The target was a universal stress protein from Alphaproteobacteria.

Target sequence: MIVDIQREQAPKNDGAEHLWKFMVVVDETPEFRRALRFAALRAARIKGGVVLLNIIPPADFQHWMAVENLMREEARQEMQPFLDELVAEVRALAGITPEVVVREGKPQDEILAQIEEDPDIHVLVLGAASEENPGPLVSAFSGPMLRKIHIPVLFVPGSLTDEEIDRLI

Starting minibinder: SEEEEVKKAAKEFLKEHKEKFEEGFEIELSEGISVYFKASEEEFLNENSSFYLLFKDFYLLKQ

Co-folded model of the target and the binder:
């Protein structure tokens, strides 16, 4: 009861009881870094969370199960230092410890699956390389994936500077 | 009140985009950041929906 009474002082989310999380899809592009900065700072402002989704594509060696498992494990081990750096960056930017989720499969399928599995994910944030060639994920969510997604998709241009992003927070 | 202002702004936003709102569309919010969403009018005006909360968040941007 005390929590409900005290929450009317928080104008964001109007006393909503659910966490509000931004999900960012991890890659090594510069536009991903723009999306990450936006998501982290915005989440901090609204006292929400950040989910870092890293998707490992399927291995090509279908005839050799032992080799396939080794390649998956090597991919996970190679990404771990990078994921640790991203966690540190989100903490430095926003004071938030992000959730790190690693999934294996086609990006569109795994993004939708994560959204379905975690109802506190309210916004998907993607970096856009350019308006002419926004990339396969951006194209998929602006076109053929609309029927399947139940949350807004926010596109952050890779061309934005830190200052430009910070003015939107 | 702030809640009444946000709700009024959301209704005006719906009027402006009425024909395309449920089919889905992309709208530029600021500085080339855009949002792509598809929602029924009822979902958008639902104060607990992801769409309303995102709209409210952007409507309340700092000066």
């Amino acid at each position: 009861m005390i929590v409900d009474i005290q929450r009317e002082q928080a104008p964001k989310n109007d006393g909503a009881e659910h966490l509000w999380k931004f999900m960012v899809v991890v890659d090594e592009t510069p536009e991903f870094r723009r999306a990450l900065r936006f998501a982290a700072l915005r989440a901090a402002r609204i006292k929400g969370g950040v989910v870092l989704l890293n998707i490992i594509p399927p291995a090509d060696f279908q005839h050799w199960m032992a080799v396939e498992n080794l390649m998956r494990e090597e991919a996970r081990q190679e990404m771990q230092p990078f994921l640790d750096e991203l966690v540190a960056e989100v903490r430095a930017l926003a004071g938030i410890t992000p959730e790190v989720v690693v999934r294996e499969g086609k990006p569109q399928d795994e993004i939708l699956a994560q959204i379905e599995e975690d109802p506190d994910i309210h916004v998907l944030v993607l970096g856009a390389a350019s308006e002419e060639n926004p990339g396969p994920l951006v194209s998929a969510f602006s076109g053929p994936m609309l029927r399947k997604i139940h949350i807004p998709v926010l596109f952050v241009p890779g061309s934005l500077t830190d200052e430009e992003i910070d003015r939107l927070i | 009140s702030e809640e009444e202002e946000v709700k009024k702004a959301a209704k005006e936003f719906l009027k402006e985009h009425k024909e395309k709102f449920e089919e889905g569309f992309e709208i530029e919010l600021s500085e080339g950041i855009s949002v792509y969403f598809k929602a029924s009018e009822e979902e958008f005006l639902n104060e607990n929906s992801s769409f309303y909360l995102l709209f409210k968040d952007f409507y309340l941007l700092k000066q």

All the structures and binding effects described here came from prediction rather than measurement.

Trial 1 made three substitutions in the binder: E31D in a loop, and V35L and Y36K in strand 2. E31 lay against target L168, V35 against target L154, and Y36 across target F141, S142, L146 and F155. The variant scored far below the starting design, which remained the baseline. It could not be placed reliably on the target. Putting a charged lysine on a mostly nonpolar patch may have hurt, but the three effects could not be separated.

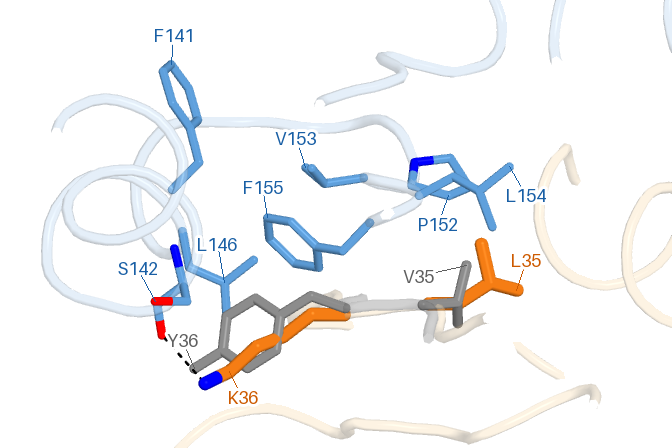
Binder Y36K and V35L near target F141, L146, L154 and F155, with old side chains gray, new ones orange and target residues blue. Each close-up shows one of several predicted models, with close polar atoms joined by dashes; only those that persist from model to model count as bonds in the text.

Trial 2 tried L54F in the binder's helix 3, where the leucine touched target W20 and P152. Computed binding went up, and this became the baseline. The phenylalanine kept P152 and exchanged W20 for target L154, so the larger ring probably fitted that hydrophobic surface more fully.

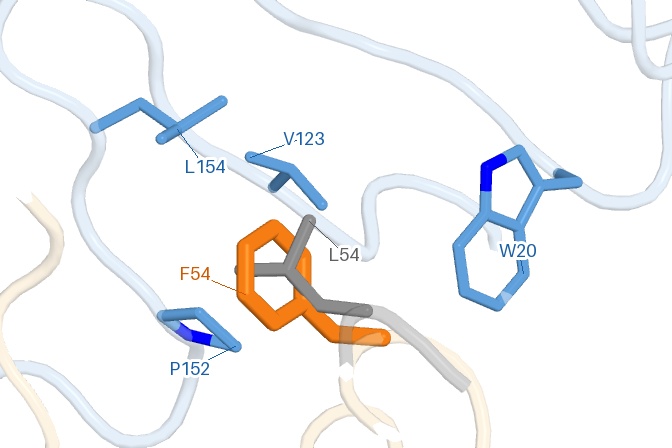
Binder L54F among target W20, V123, P152 and L154.

In trial 3, E31G removed the loop glutamate that rested on target L168, close to the negative charge of target E164. Predicted binding was about the same, and the baseline stood. Glycine only grazed target P157, L160 and L168. Perhaps relief from repulsion offset the lost packing.

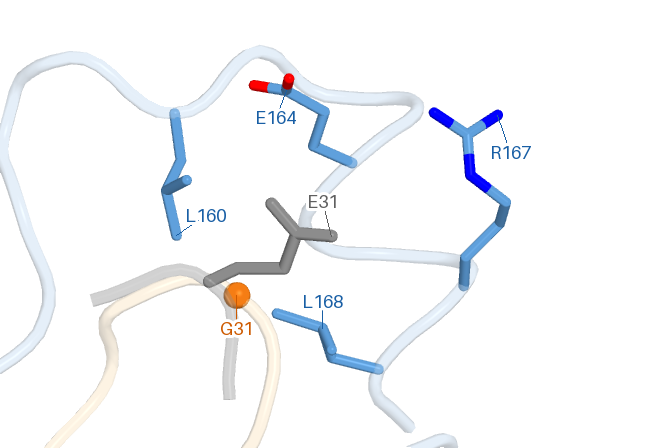
Binder E31G beside target L160, E164, R167 and L168.

Trial 4 combined I33Y, E43L, S50N and F54N. In strand 2, I33 nestled among nonpolar target residues including F38, L160 and L168, while E43 in helix 2 just brushed target H150. In helix 3, S50 hydrogen-bonded to target H122, and F54 covered target P152 and L154. This was a far poorer predicted binder and was dropped. No trustworthy pose emerged, though crowding at position 33 and a polar amide at 54 were both plausible causes.

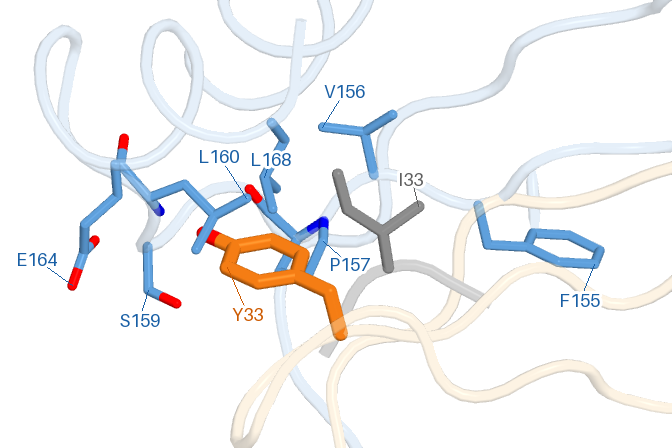
Binder I33Y near target V156, P157, L160 and L168, with the variant laid onto the earlier design's pose.

Trial 5 took V35L on its own, replacing the strand 2 valine that touched target L154. Computed binding went down sharply, so the valine stayed. The leucine reached both P152 and L154 on the target, and binder Y36 gained contacts, while binder I33 lost target P157. Those contacts hardly explained so large a drop. One possibility was that valine, compact and branched next to the backbone, better suited a strand paired with the target's own.

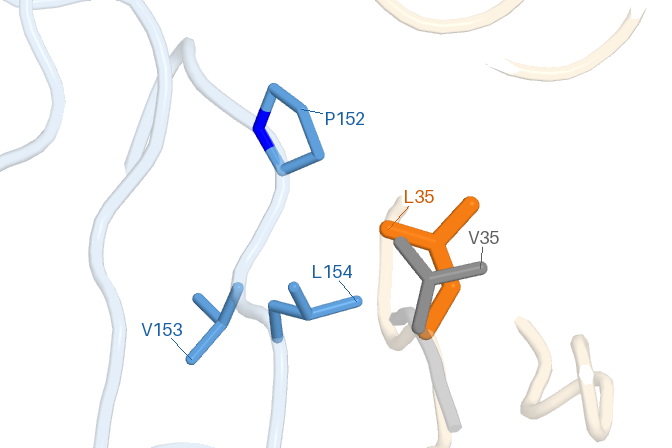
Binder V35L against target P152, V153 and L154.

Trial 6 joined V35L to L53F and D57Y in helix 3. In the baseline, V35 touched target L154, L53 leaned on target W20, and D57 formed a salt bridge with target R42. The variant was predicted to bind far worse and was set aside. The binder shifted, F53 added target I46, and Y57 had a backbone hydrogen bond to R42 in place of the salt bridge. V35L alone had already been costly, so the helix substitutions could not be judged.

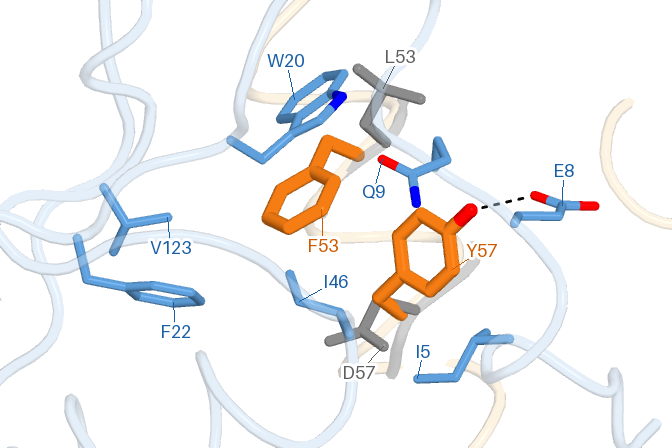
Binder L53F and D57Y near target W20, F22 and I46.

Trial 7 moved to the binder's strand 1 with L29I, at a leucine that only skimmed target L154. It scored about level with the baseline and was not kept. Isoleucine made the same glancing contact, which suggested that this edge of the interface cared little which isomer it held.

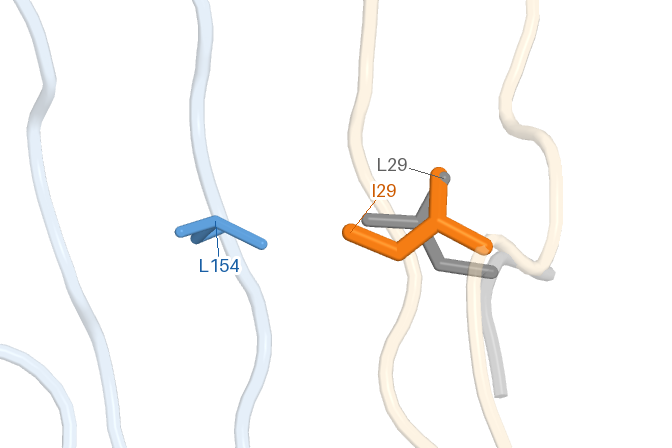
Binder L29I next to target L154.

Trial 8 brought S34I, Y36W, F51L and L61Q. The backbones of S34 and Y36 paired with target F155 and V153, and the tyrosine also touched target L146. In helix 3, F51 spanned target H150, I151 and P152, and L61 lay against target R42. Computed binding went down, and the baseline held. The pose shifted, yet the strand pairing survived, and Q61 hydrogen-bonded to target R42 and I169. L51, however, retained only P152, a loss that may have outweighed the new contacts.

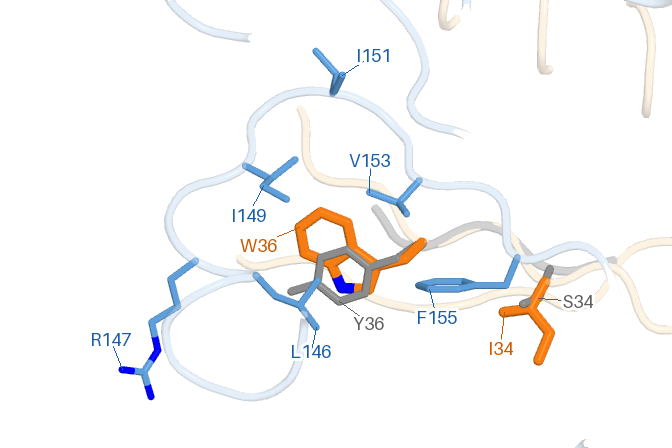
Binder Y36W and S34I near target L146, R147, V153 and F155.

In trial 9 the substitutions were L29I, V35S and F51Y. L29 grazed target L154, V35 pressed against it, and F51 covered target H150 through P152. The result was a poorer predicted binder, and none was carried forward. Y51 preserved the ring's contacts, whereas S35 traded packing on L154 for a hydrogen bond to the backbone of target V153. Losing that nonpolar contact was a likely cause, although it was not isolated.

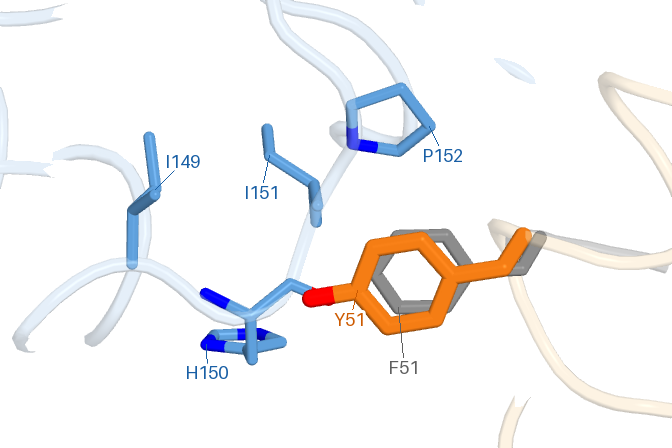
Binder F51Y alongside target I149, H150, I151 and P152.

Trial 10 introduced L29Q, F51L, F54E and D57E. L29 sat at the fringe of target L154, the two phenylalanines shared target P152, and D57 paired with target R42. The variant scored far below the baseline and was discarded. There was no dependable pose to inspect, but a glutamate on the hydrophobic patch under position 54 was a reasonable suspect, since burying a charge means stripping away its water.

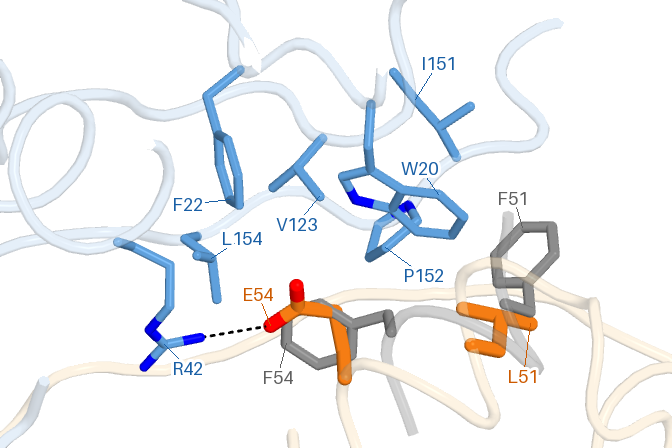
Binder F54E and F51L near target W20, I151, P152 and L154.

Trial 11 tested Y36F, K38H and L53K. Y36 touched target L146, the binder's loop residue K38 touched target R147, and L53 rested on target W20. This design was predicted to bind worse, leaving the baseline in place. All three positions kept those partners, and F36 and H38 even added others, so the contacts offered no clear explanation.

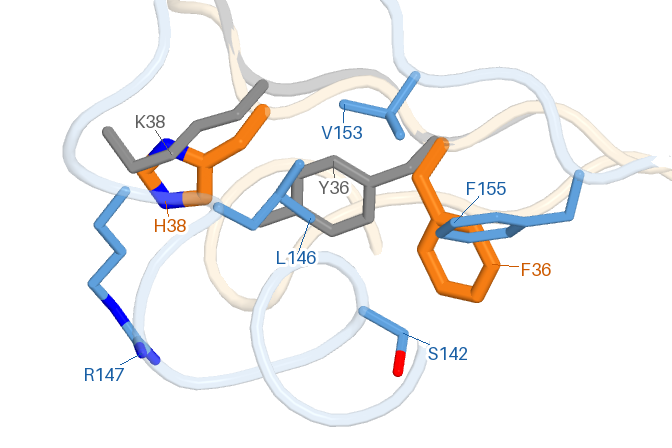
Binder Y36F and K38H beside target S142, L146, R147 and F155.

Trial 12 made one substitution, S34Y, where the serine's backbone hydrogen-bonded to that of target F155. Computed binding hardly moved, and serine was retained. The bond persisted with tyrosine, although neighboring binder residues I33 and V35 lost some packing. The position probably tolerated the ring because its main contribution came through the backbone.

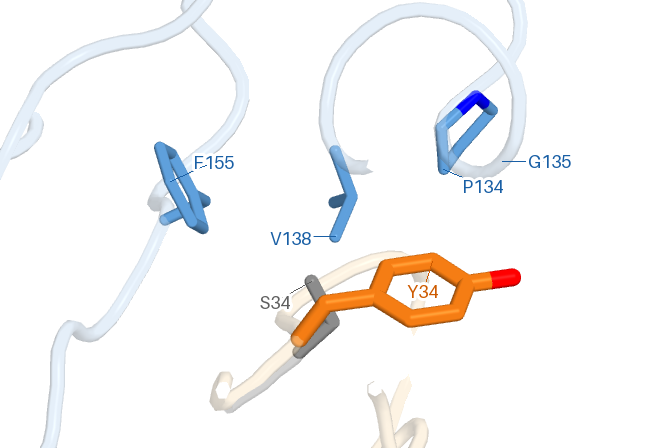
Binder S34Y near target P134, G135, V138 and F155.

Trial 13 combined I27F, E31G, A39T and L61K. Neither I27 in strand 1 nor A39 in a loop had a lasting target contact; E31 touched target L168, and L61 touched target R42. The variant scored above the baseline and replaced it. F27 and T39 stayed off the interface, and G31 made only faint contact. K61 kept the packing on R42 and reached target I169, hydrogen-bonding to its backbone despite the nearby positive charges of target R42 and R45. That grip may have helped, given that E31G alone had changed little, but no variant isolated it.

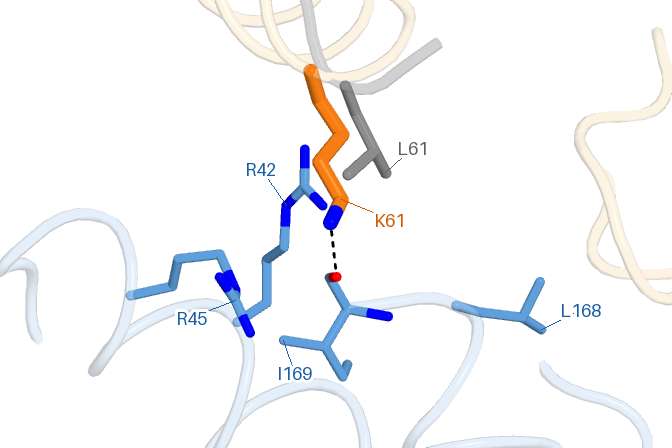
Binder L61K among target R42, R45, L168 and I169.

Trial 14 made E5R and F21L in helix 1, along with F37M in strand 2. Of the old residues, only F37 steadily touched the target, at P152. This was a better predicted binder, and all three entered the baseline. M37 still touched P152, binder V35 now joined it there, and binder E26 gained target F155. A flexible methionine or repacking within the binder might have let the strands settle more closely, though the credit belonged to the group.

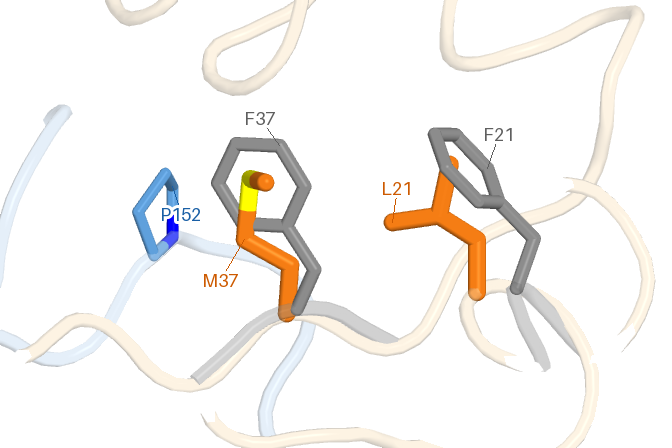
Binder F37M and F21L, shown with target P152.

Trial 15 examined F51L alone, at the ring that stretched over target H150, I151 and P152. Computed binding went down steeply, and phenylalanine stayed. As in trial 8, leucine held only P152, and some packing along the binder's strands disappeared too. Being hydrophobic was evidently not enough: this target loop seemed to need the breadth of an aromatic ring.

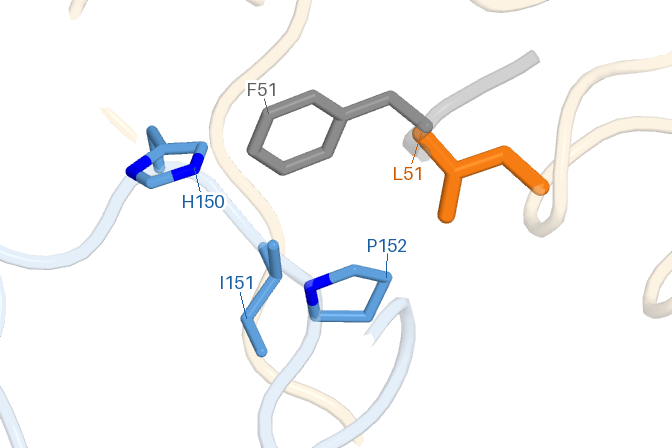
Binder F51L against target H150, I151 and P152.

Next door, trial 16 tried S50L. The serine hydrogen-bonded to target H122 and sat snugly against it and target I151. The variant was predicted to bind far worse and was not adopted. The pose shifted, leucine lay on target W20 instead, and binder I33 lost target V156 and L160. Most likely this spot suited a small polar group, and leucine both removed the hydrogen bond and displaced the binder.

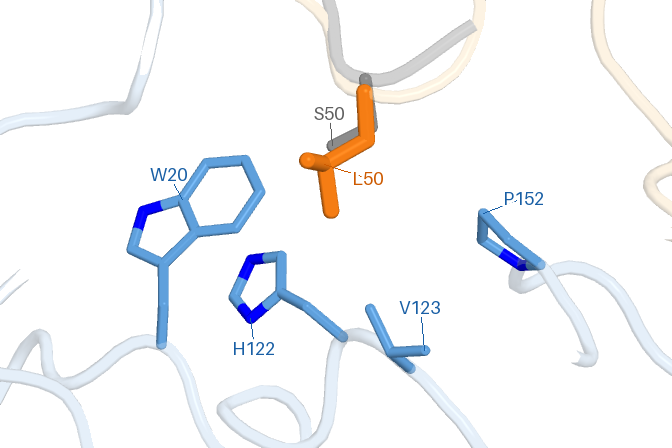
Binder S50L near target W20, H122, V123 and P152, with the old binder laid onto the new pose.

Trial 17 grouped Y36F, F51V and L53Y. Y36 touched target L146 and V153, F51 covered target H150 through P152, and L53 contacted target W20 and H122. It scored below the baseline, which was kept. F36 retained the strand pairing and Y53 retained W20, but V51 reached only P152. That echoed F51L and pointed to the missing ring, without clearing the other substitutions.

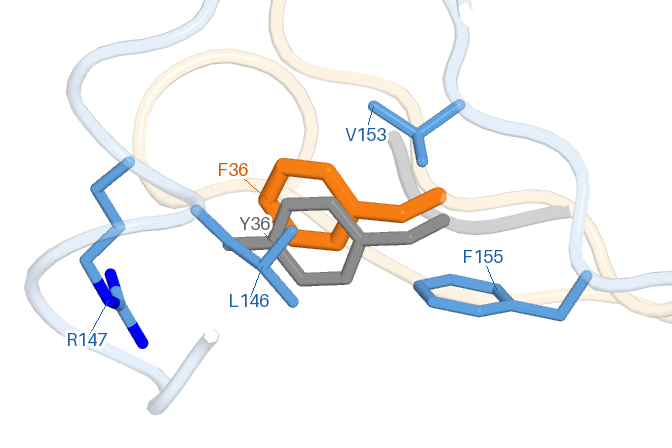
Binder Y36F beside target L146, R147, V153 and F155.

Trial 18 placed E28P in strand 1, at a glutamate with no consistent target contact. Computed binding went up, making this the baseline. The proline did not engage the target either, and binder I33 lost its contact with target V156, so the interface did not explain the gain. Proline restricts the backbone and might have favored a useful local shape.

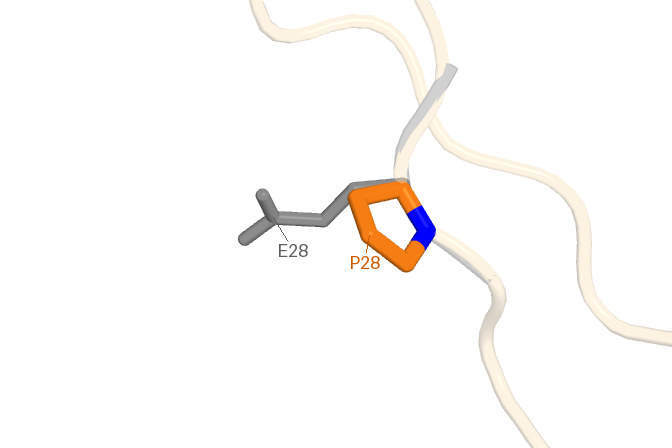
Binder E28P, with no target residue close enough to be drawn.

Trial 19 applied S34I, Y36F and L60W. S34 and Y36 paired with the target strand, Y36 also touched target L146, and L60 in helix 3 had no regular target partner. Predicted binding was essentially unchanged, and the baseline stood. Both backbone bonds remained, I34 added packing on target F155 as binder E26 lost it, and W60 stayed clear of the target. The tyrosine's hydroxyl therefore looked dispensable, at least in this combination.

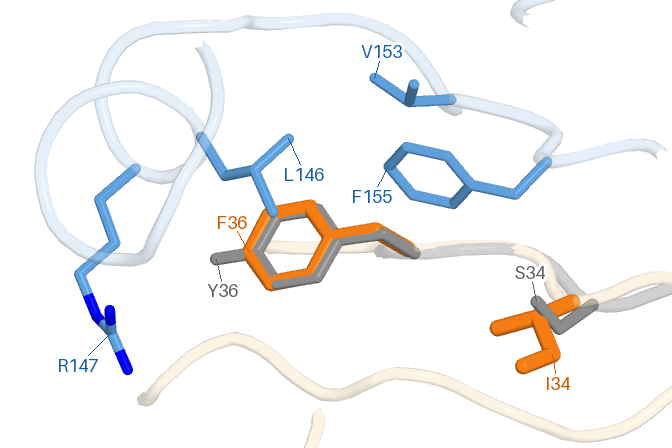
Binder Y36F and S34I near target L146, R147, V153 and F155.

The best design overall was the one from trial 18, a far better predicted binder than the start, with a confidently modelled interface. It carried E5R, F21L, I27F, E28P, E31G, F37M, A39T, L54F and L61K.

Final sequence: SEEERVKKAAKEFLKEHKEKLEEGFEFPLSGGISVYMKTSEEEFLNENSSFYLFFKDFYLKKQ

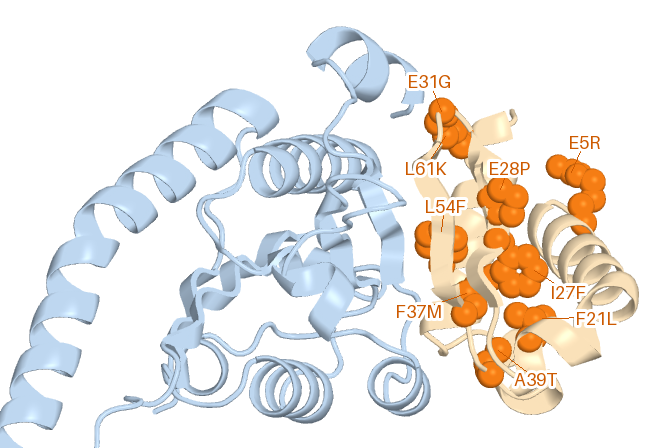
The whole final complex, with the target pale blue, the binder pale orange and side chains that differ from the start as orange spheres.

So what did this target want from a binder? The predictions favored a strand paired backbone to backbone with target V153 and F155, through binder positions 36 and 34. Along it, the best design kept isoleucine at 33 against target F38, L160 and L168, valine at 35 against target P152 and L154, and an aromatic ring at 36 over target L146. The side chain at 34 was more negotiable.

From the binder's helix 3, the predictions favored a small hydrogen-bonding serine at 50 for target H122, an aromatic ring at 51 for target H150 through P152, and phenylalanine over leucine at 54. Aspartate at 57, bridging to target R42, and lysine at 61, reaching target I169, completed that face, although neither was tested alone. Proline at 28 helped from outside the interface.

The clearest things to avoid were leucines at 35, 50 and 51, each of which sharply lowered predicted binding by itself. Polar or charged replacements at 35 and 54, lysine at 36 and tyrosine at 33 appeared only in poorer combinations, so they remained suspects. On this largely hydrophobic site, the predictions favored side chains of a particular size and shape over simply adding more nonpolar contact.